# Designing a minibinder against a Bacteroidales PqqD family protein

The target is a PqqD family protein from Bacteroidales.

Target sequence: MVLNPKAGVKLRKVGNQYMIVEANEENANMSDVYSLNHTAALLWQQVEKGGTTPDMLADYLCENFEIDKEVAINDIERQMAEWKSFGLLL

Starting binder sequence: NPPLFETKIATLPFKAKGGNPMEEFLEVFDDFAEAYEKKNGSIDSLDDIHRFIAAFKEFLAAQ

The predicted pose of the binder on its target:
């Protein structure tokens, strides 16, 4: 299943960390921000490319970190569920 | 073991002045972040970013 990021959000680097910034057009008095560590930001960038599936993210983790595919799949599923609960993924 | 990746949400009191809300927010954000890092040092850890967000929140509330 291809992961679909919410439109109109912006990934922003702050020092050596990252934030996703959303200007809420329905509530101009409030903006939601999401602080991401570096690894979470890398995953978000993969999703932003389009056409990214959870399995592809798990492969990405295995290629860039020394973890087993089974562990990577579980970690990805947990992170995607969290991002969906925030409304960052459709 | 600590999680491989983390995401946390915060809600900021930002009011756009009638222009593009994202552009206005980012201008204020970038200016504040630059001044903050000059005063407080590099934002390197999750604790650092939480302190930054708390400070930014106070700044926005005072505007």
């Amino acid at each position: 299943m291809v992961l679909n990021p919410k439109a109109g959000v912006k990934l922003r680097k702050v020092g050596n960390q990252y934030m996703i910034v959303e200007a809420n057009e329905e509530n101009a008095n409030m903006s939601d921000v999401y602080s991401l560590n570096h690894t979470a930001a890398l995953l978000w960038q993969q999703v932003e490319k389009g056409g990214t599936t959870p399995d592809m993210l798990a492969d990405y983790l295995c290629e860039n970190f020394e973890i087993d595919k089974e562990v990577a799949i579980n970690d990805i599923e947990r992170q995607m569920a969290e991002w969906k609960s925030f409304g960052l993924l459709l | 073991n600590p999680p491989l990746f983390e995401t946390k949400i915060a809600t900021l009191p930002f009011k756009a002045k009638g222009g593009n809300p994202m552009e206005e927010f980012l201008e204020v954000f970038d200016d504040f972040a630059e001044a903050y890092e000059k005063k407080n040092g590099s934002i390197d850890s999750l604790d650092d970013i939480h302190r930054f967000i708390a400070a930014f929140k106070e700044f926005l509330a005072a505007q």

All structures and outcomes here are computed predictions, plausible but not confirmed by measurement.

## The paired strand and the helices beside it

The first trial, T11P+I53L, gives a poorer predicted binder than the start, which remains the running best. On the binder's strand, Pro11 still touches target Met30 but cannot replace threonine's hydrogen bond to Asp32. In the second helix, Leu53 meets target Val33 instead of Met19. Either change could be responsible.

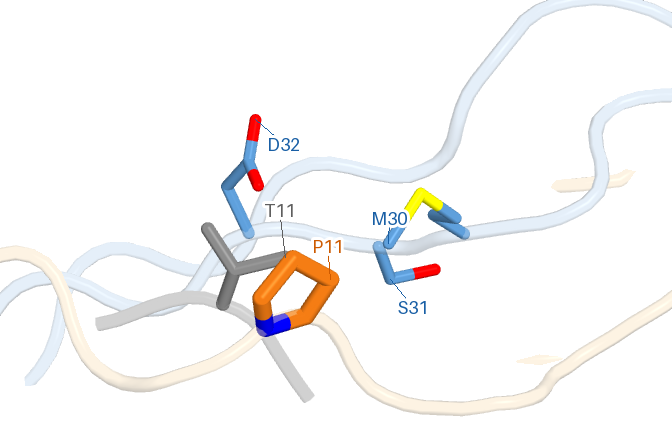
T11P beside target Met30, Ser31 and Asp32, with the old side chain gray, the new one orange and target residues blue. Throughout, dashed lines are the polar contacts of just the one model drawn; some don't hold up in repeat predictions, and the text doesn't count them.

A10Y+D44H leaves predicted binding about the same and is set aside. Tyr10 keeps the strand's backbone hydrogen bond to target Val33 and also leans against that residue, while His44, in a loop, preserves aspartate's bonds to target Asn16 and Gln17.

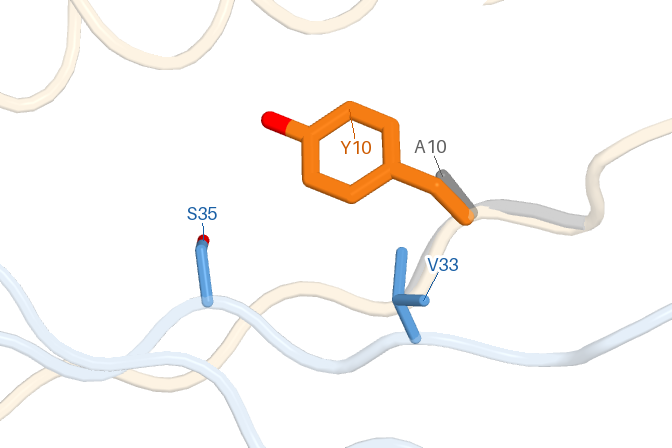
A10Y with target Val33 and Ser35.

With D30N, the modelled interaction gets weaker. Asp30, in the binder's first helix, forms a salt bridge with target Arg12. Asparagine is similar in size and still hydrogen-bonds to the arginine, so the missing charge is the likely cause.

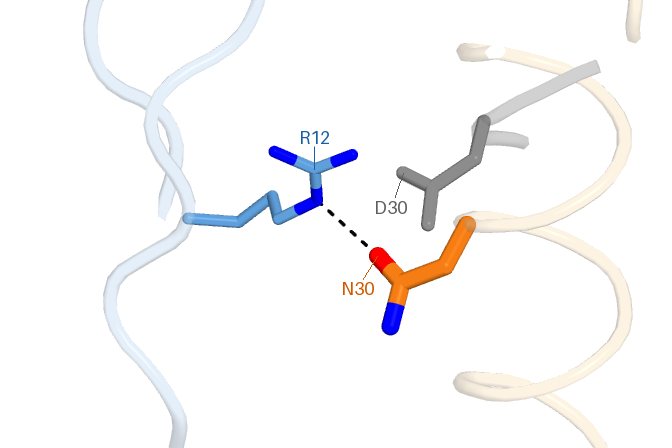
D30N next to target Arg12.

I9E has little predicted effect, and isoleucine stays. Glutamate keeps this strand position against target Tyr34 and also reaches Phe86, but it brings a negative charge near target Asp32. Added contact and repulsion may roughly cancel.

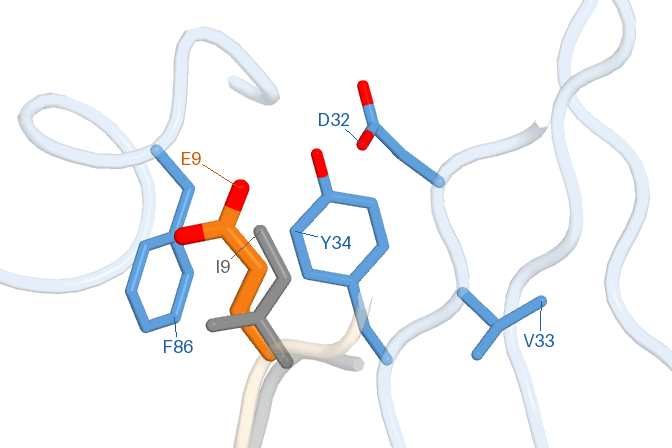
I9E among target Asp32, Val33, Tyr34 and Phe86.

A10T is predicted to boost binding and becomes the running best. Threonine makes the same backbone hydrogen bond to target Val33 as alanine, so its contacts do not explain the gain. Its beta-branched side chain, which alanine and tyrosine lack, may help hold the strand extended for pairing.

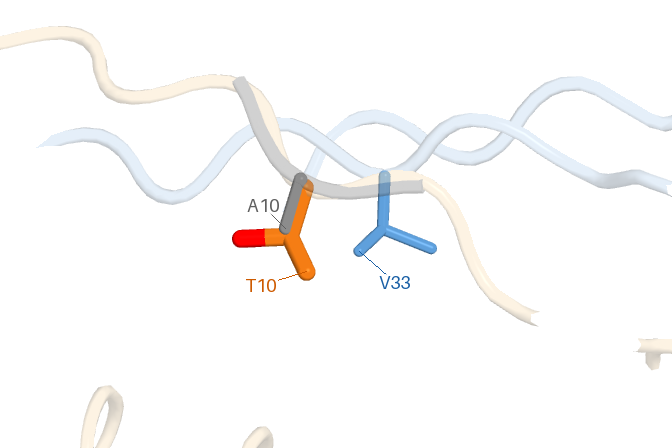
A10T alongside target Val33.

After T11S, the modelled interaction is essentially unchanged, and threonine is retained. Serine gives up the contact with target Met30 but keeps the hydrogen bond to Asp32, suggesting that threonine's hydroxyl matters more here than its methyl group.

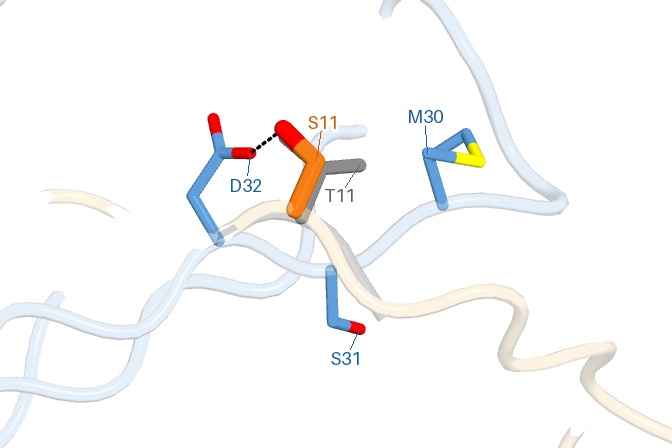
T11S with target Met30, Ser31 and Asp32.

## The hydrophobic face and its flanking loops

F25P is expected to be a far weaker binder. From the first helix, Phe25 covers target Val21, Ser31 and Val33; with proline, the binder cannot be placed reliably at all. Proline removes the aromatic surface and a backbone NH that helices use for hydrogen bonding, so both packing and fold probably suffer.

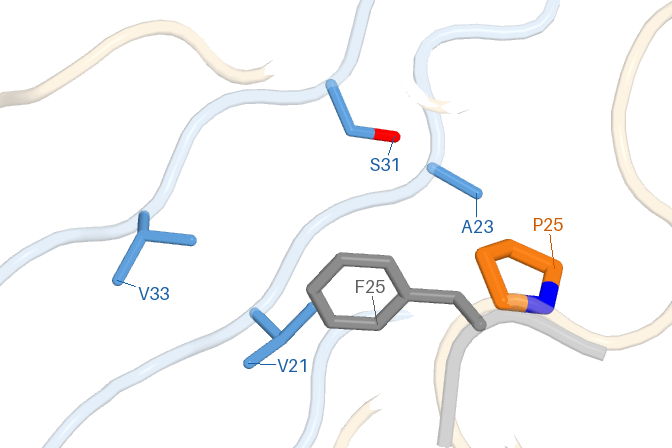
F25P with target Val21, Ala23, Ser31 and Val33.

For L12T, the predicted effect is strongly negative. Binder Leu12 pairs its backbone with target Ser31 and rests against Val33, whereas threonine scarcely reaches either. Beyond the strand's other end, binder Leu4 and Glu6 lose their hydrogen bonds to target Asn37. The leucine may therefore be a hydrophobic anchor that seats the whole strand.

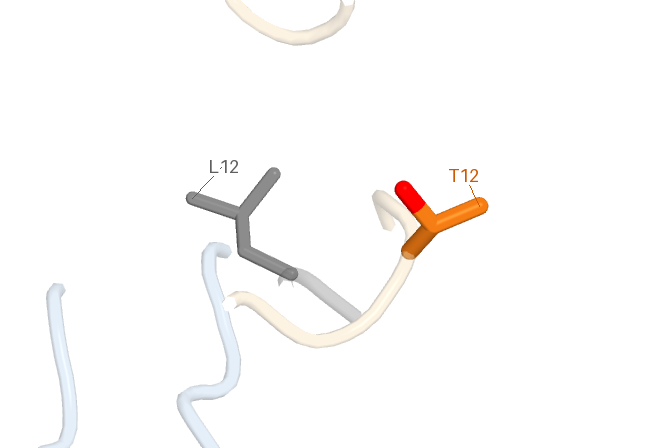
L12T, with the old binder superimposed on the new pose.

D44R makes no appreciable difference to predicted binding and is not kept. Arginine loses the hydrogen bond to target Asn16 but retains the backbone bond to Gln17. Since even a charge reversal is tolerated, this loop position seems to work mainly through its backbone.

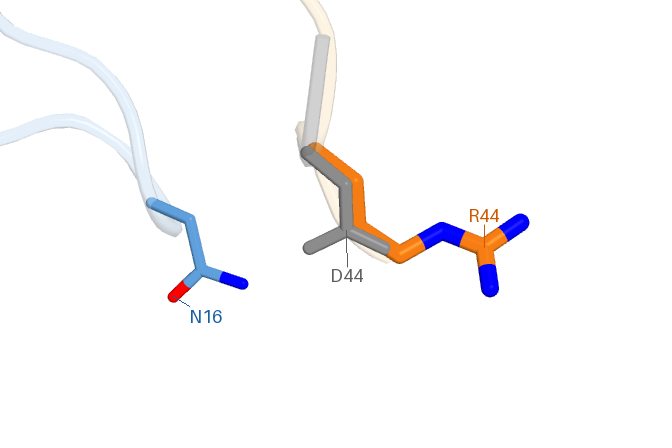
D44R near target Asn16.

F25M yields a poorer predicted binder. Methionine still touches target Val21, but no longer Ser31 or Val33. Because it suits a helix well, the result points more clearly than proline did to a need for the broad phenyl ring.

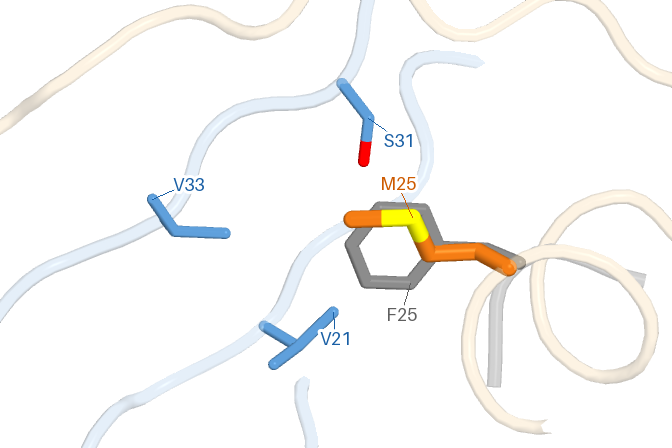
F25M with target Val21, Ser31 and Val33.

K15L is predicted to diminish binding sharply. Lys15, in the loop after the binder's strand, lies against target Asn29, while leucine finds no lasting partner. Neighbouring binder Phe14 also loses its backbone hydrogen bond to target Met30, so a rearranged loop may account for the size of the loss.

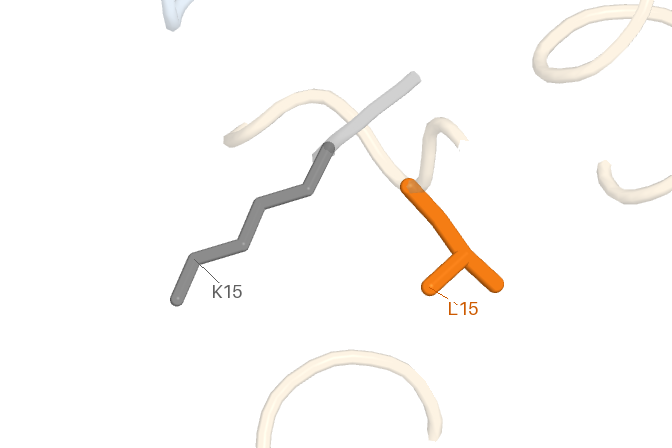
K15L, with the old binder overlaid on the new pose.

With P21F, the predicted effect is negative. Pro21, in the first helix, only grazes target Ala23 and Glu25. Phenylalanine makes fuller contact with target Ala23 and Ser31, but binder Met22 loses target Glu22 and Ala23, and binder Phe25 loses target Val33. The added bulk appears to displace its neighbours.

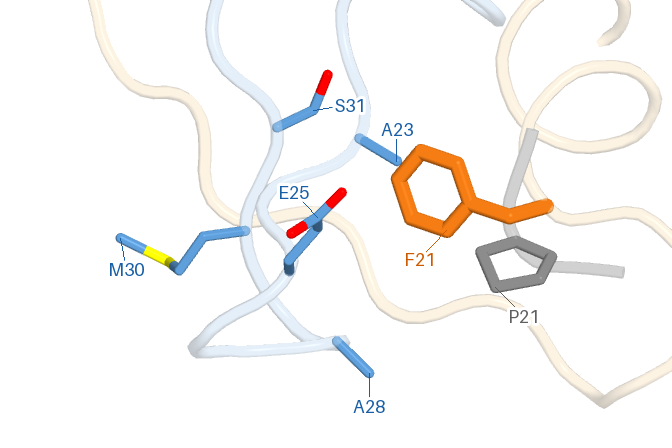
P21F among target Ala23, Glu25, Ala28, Met30 and Ser31.

## The second helix and the strand's side chains

I49L is a better predicted binder and takes over as the running best. This second-helix position keeps target Gln17 and Ser35 and exchanges Met19 for Val14, while binder Lys8 gains a backbone hydrogen bond to target Ser35. Moving the side chain's branch point outward may let helix and strand settle more comfortably.

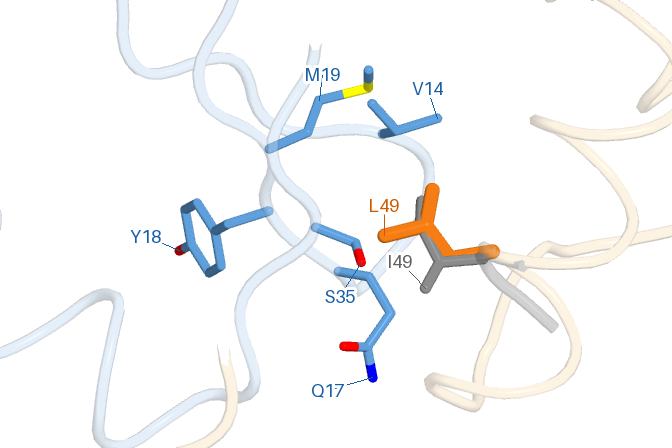
I49L with target Val14, Gln17, Met19 and Ser35.

One helical turn along, I53M makes the modelled interaction weaker. Isoleucine spans target Met19 and Val33, but methionine holds only Val33, and binder Lys8 loses its newly gained bond to target Ser35. The earlier Leu53 also missed Met19, so isoleucine's particular shape may fit best.

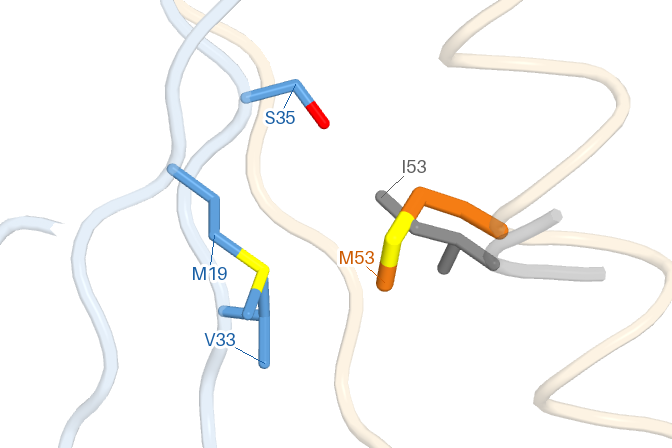
I53M beside target Met19, Val33 and Ser35.

I9K is expected to be a stronger binder and is carried forward. Lysine touches the same target residues as isoleucine: Asp32, Tyr34 and Phe86. Its aliphatic stem can lie along the rings, and its positive charge plausibly complements Asp32. No salt bridge appears, however, and glutamate was tolerated here, so charge is at most a partial explanation.

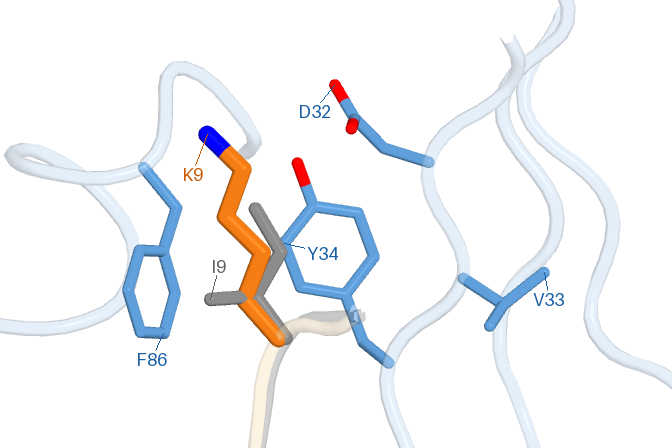
I9K among target Asp32, Val33, Tyr34 and Phe86.

## The first helix and the N-terminal loop

T11L+M22F is predicted to diminish binding. Leu11 sits against target Met30 and Asp32 but lacks the hydrogen bond that threonine and serine make. In the first helix, Phe22 keeps target Val21 and Ala23, loses Lys10, and adds Gly8, Val9 and Glu22. The missing hydroxyl is a reasonable suspect, though the trial cannot separate the changes.

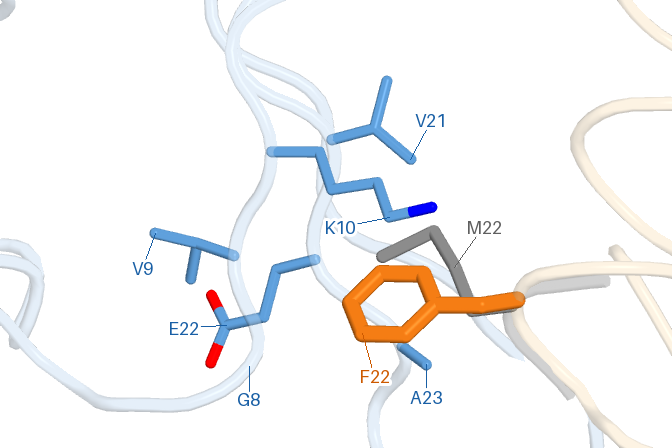
M22F with target Gly8, Val9, Lys10, Val21, Glu22 and Ala23.

For L4R, the predicted effect is neutral, so leucine remains. In the binder's N-terminal loop, Leu4 makes a backbone hydrogen bond to target Asn37 and touches Thr39 and Leu61. Arginine merely brushes Asn37 and Thr39, which suggests that leucine's contacts contribute little.

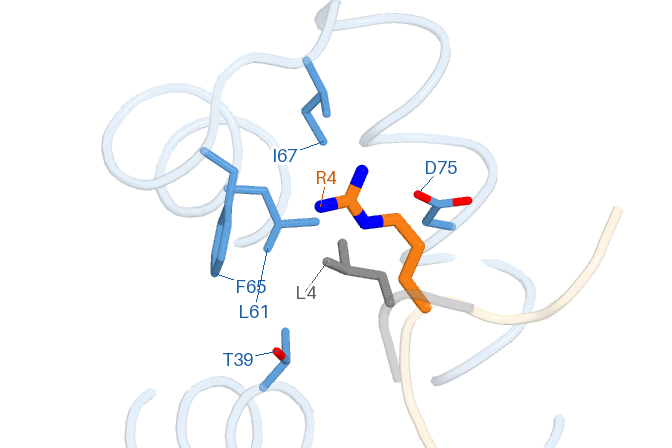
L4R with target Thr39, Leu61, Phe65, Ile67 and Asp75.

With F29L+F52L, the modelled interaction gets stronger, and both changes join the running best. Phe29 in the first helix contacts target Val14 and Met19, and Phe52 in the second also meets Val14. The leucines hardly reach the target, so direct contacts do not explain the gain. The helices may fit together better, but neither change can be credited alone.

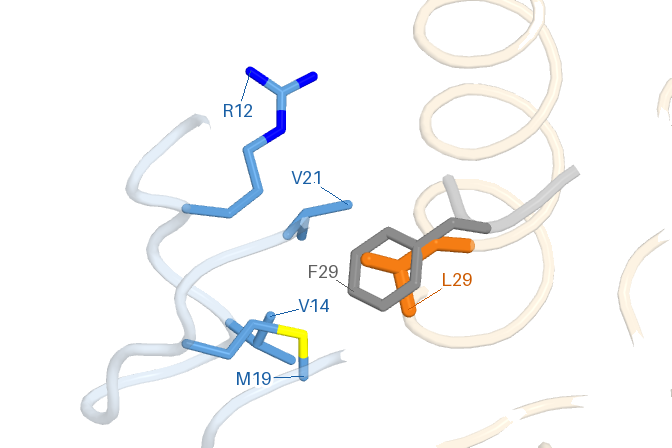
F29L with target Arg12, Val14, Met19 and Val21.

D30K gives a poorer predicted binder and is dropped. The salt bridge to target Arg12 disappears, and lysine, carrying the same charge as arginine, makes no stable contact with the target. Together with D30N, this argues for an acid at this position.

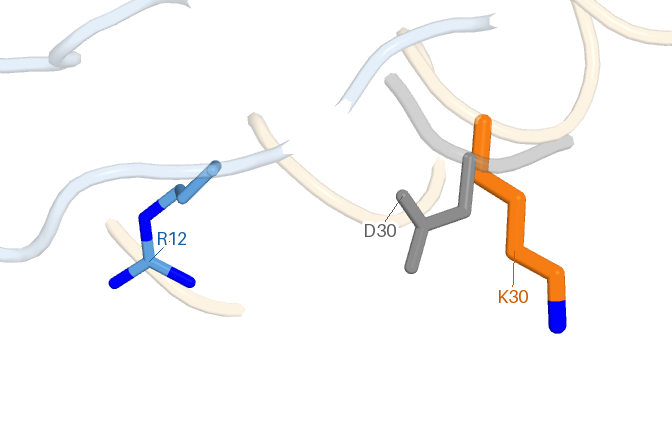
D30K and target Arg12.

## The whole interface

The overall best design carries I9K+A10T+F29L+I49L+F52L. It is a far better predicted binder than the start, and its interface is modelled with confidence.

Final binder sequence: NPPLFETKKTTLPFKAKGGNPMEEFLEVLDDFAEAYEKKNGSIDSLDDLHRLIAAFKEFLAAQ

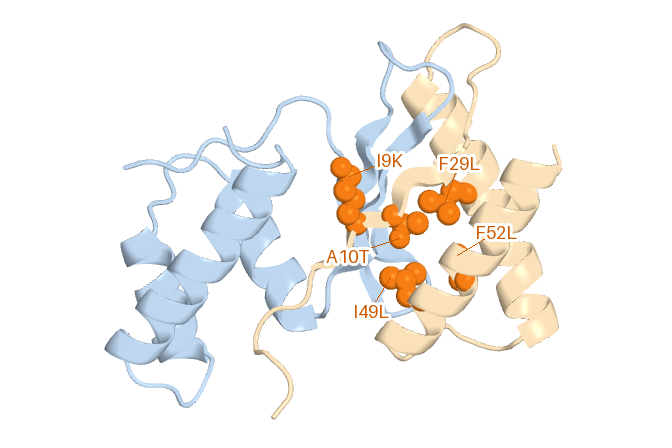
The final complex, with the target pale blue, the binder pale orange and side chains that differ from the start as orange spheres.

The predictions favor a binder whose strand and adjoining loops pair, backbone to backbone, along target Asn29 to Asn37. On that stretch of the binder they prefer lysine at 9, threonine at 10, a small hydroxyl side chain at 11, leucine at 12 and lysine at 15. Binder Phe5 and Thr7 also engage the target's helices, though neither was varied.

In the binder's helices, the predictions favor phenylalanine at 25 over target Val21 and Val33, an acid at 30 facing target Arg12, leucine at 49 and isoleucine at 53. Leucines at 29 and 52 are preferred to phenylalanines when changed together. Binder positions 4 and 44 appear tolerant.

The changes to avoid, on these predictions, are proline at 25, a small polar residue at 12 and leucine at 15 above all, followed by loss of the ring at 25, loss of the negative charge at 30, methionine at 53 and a bulky ring at 21.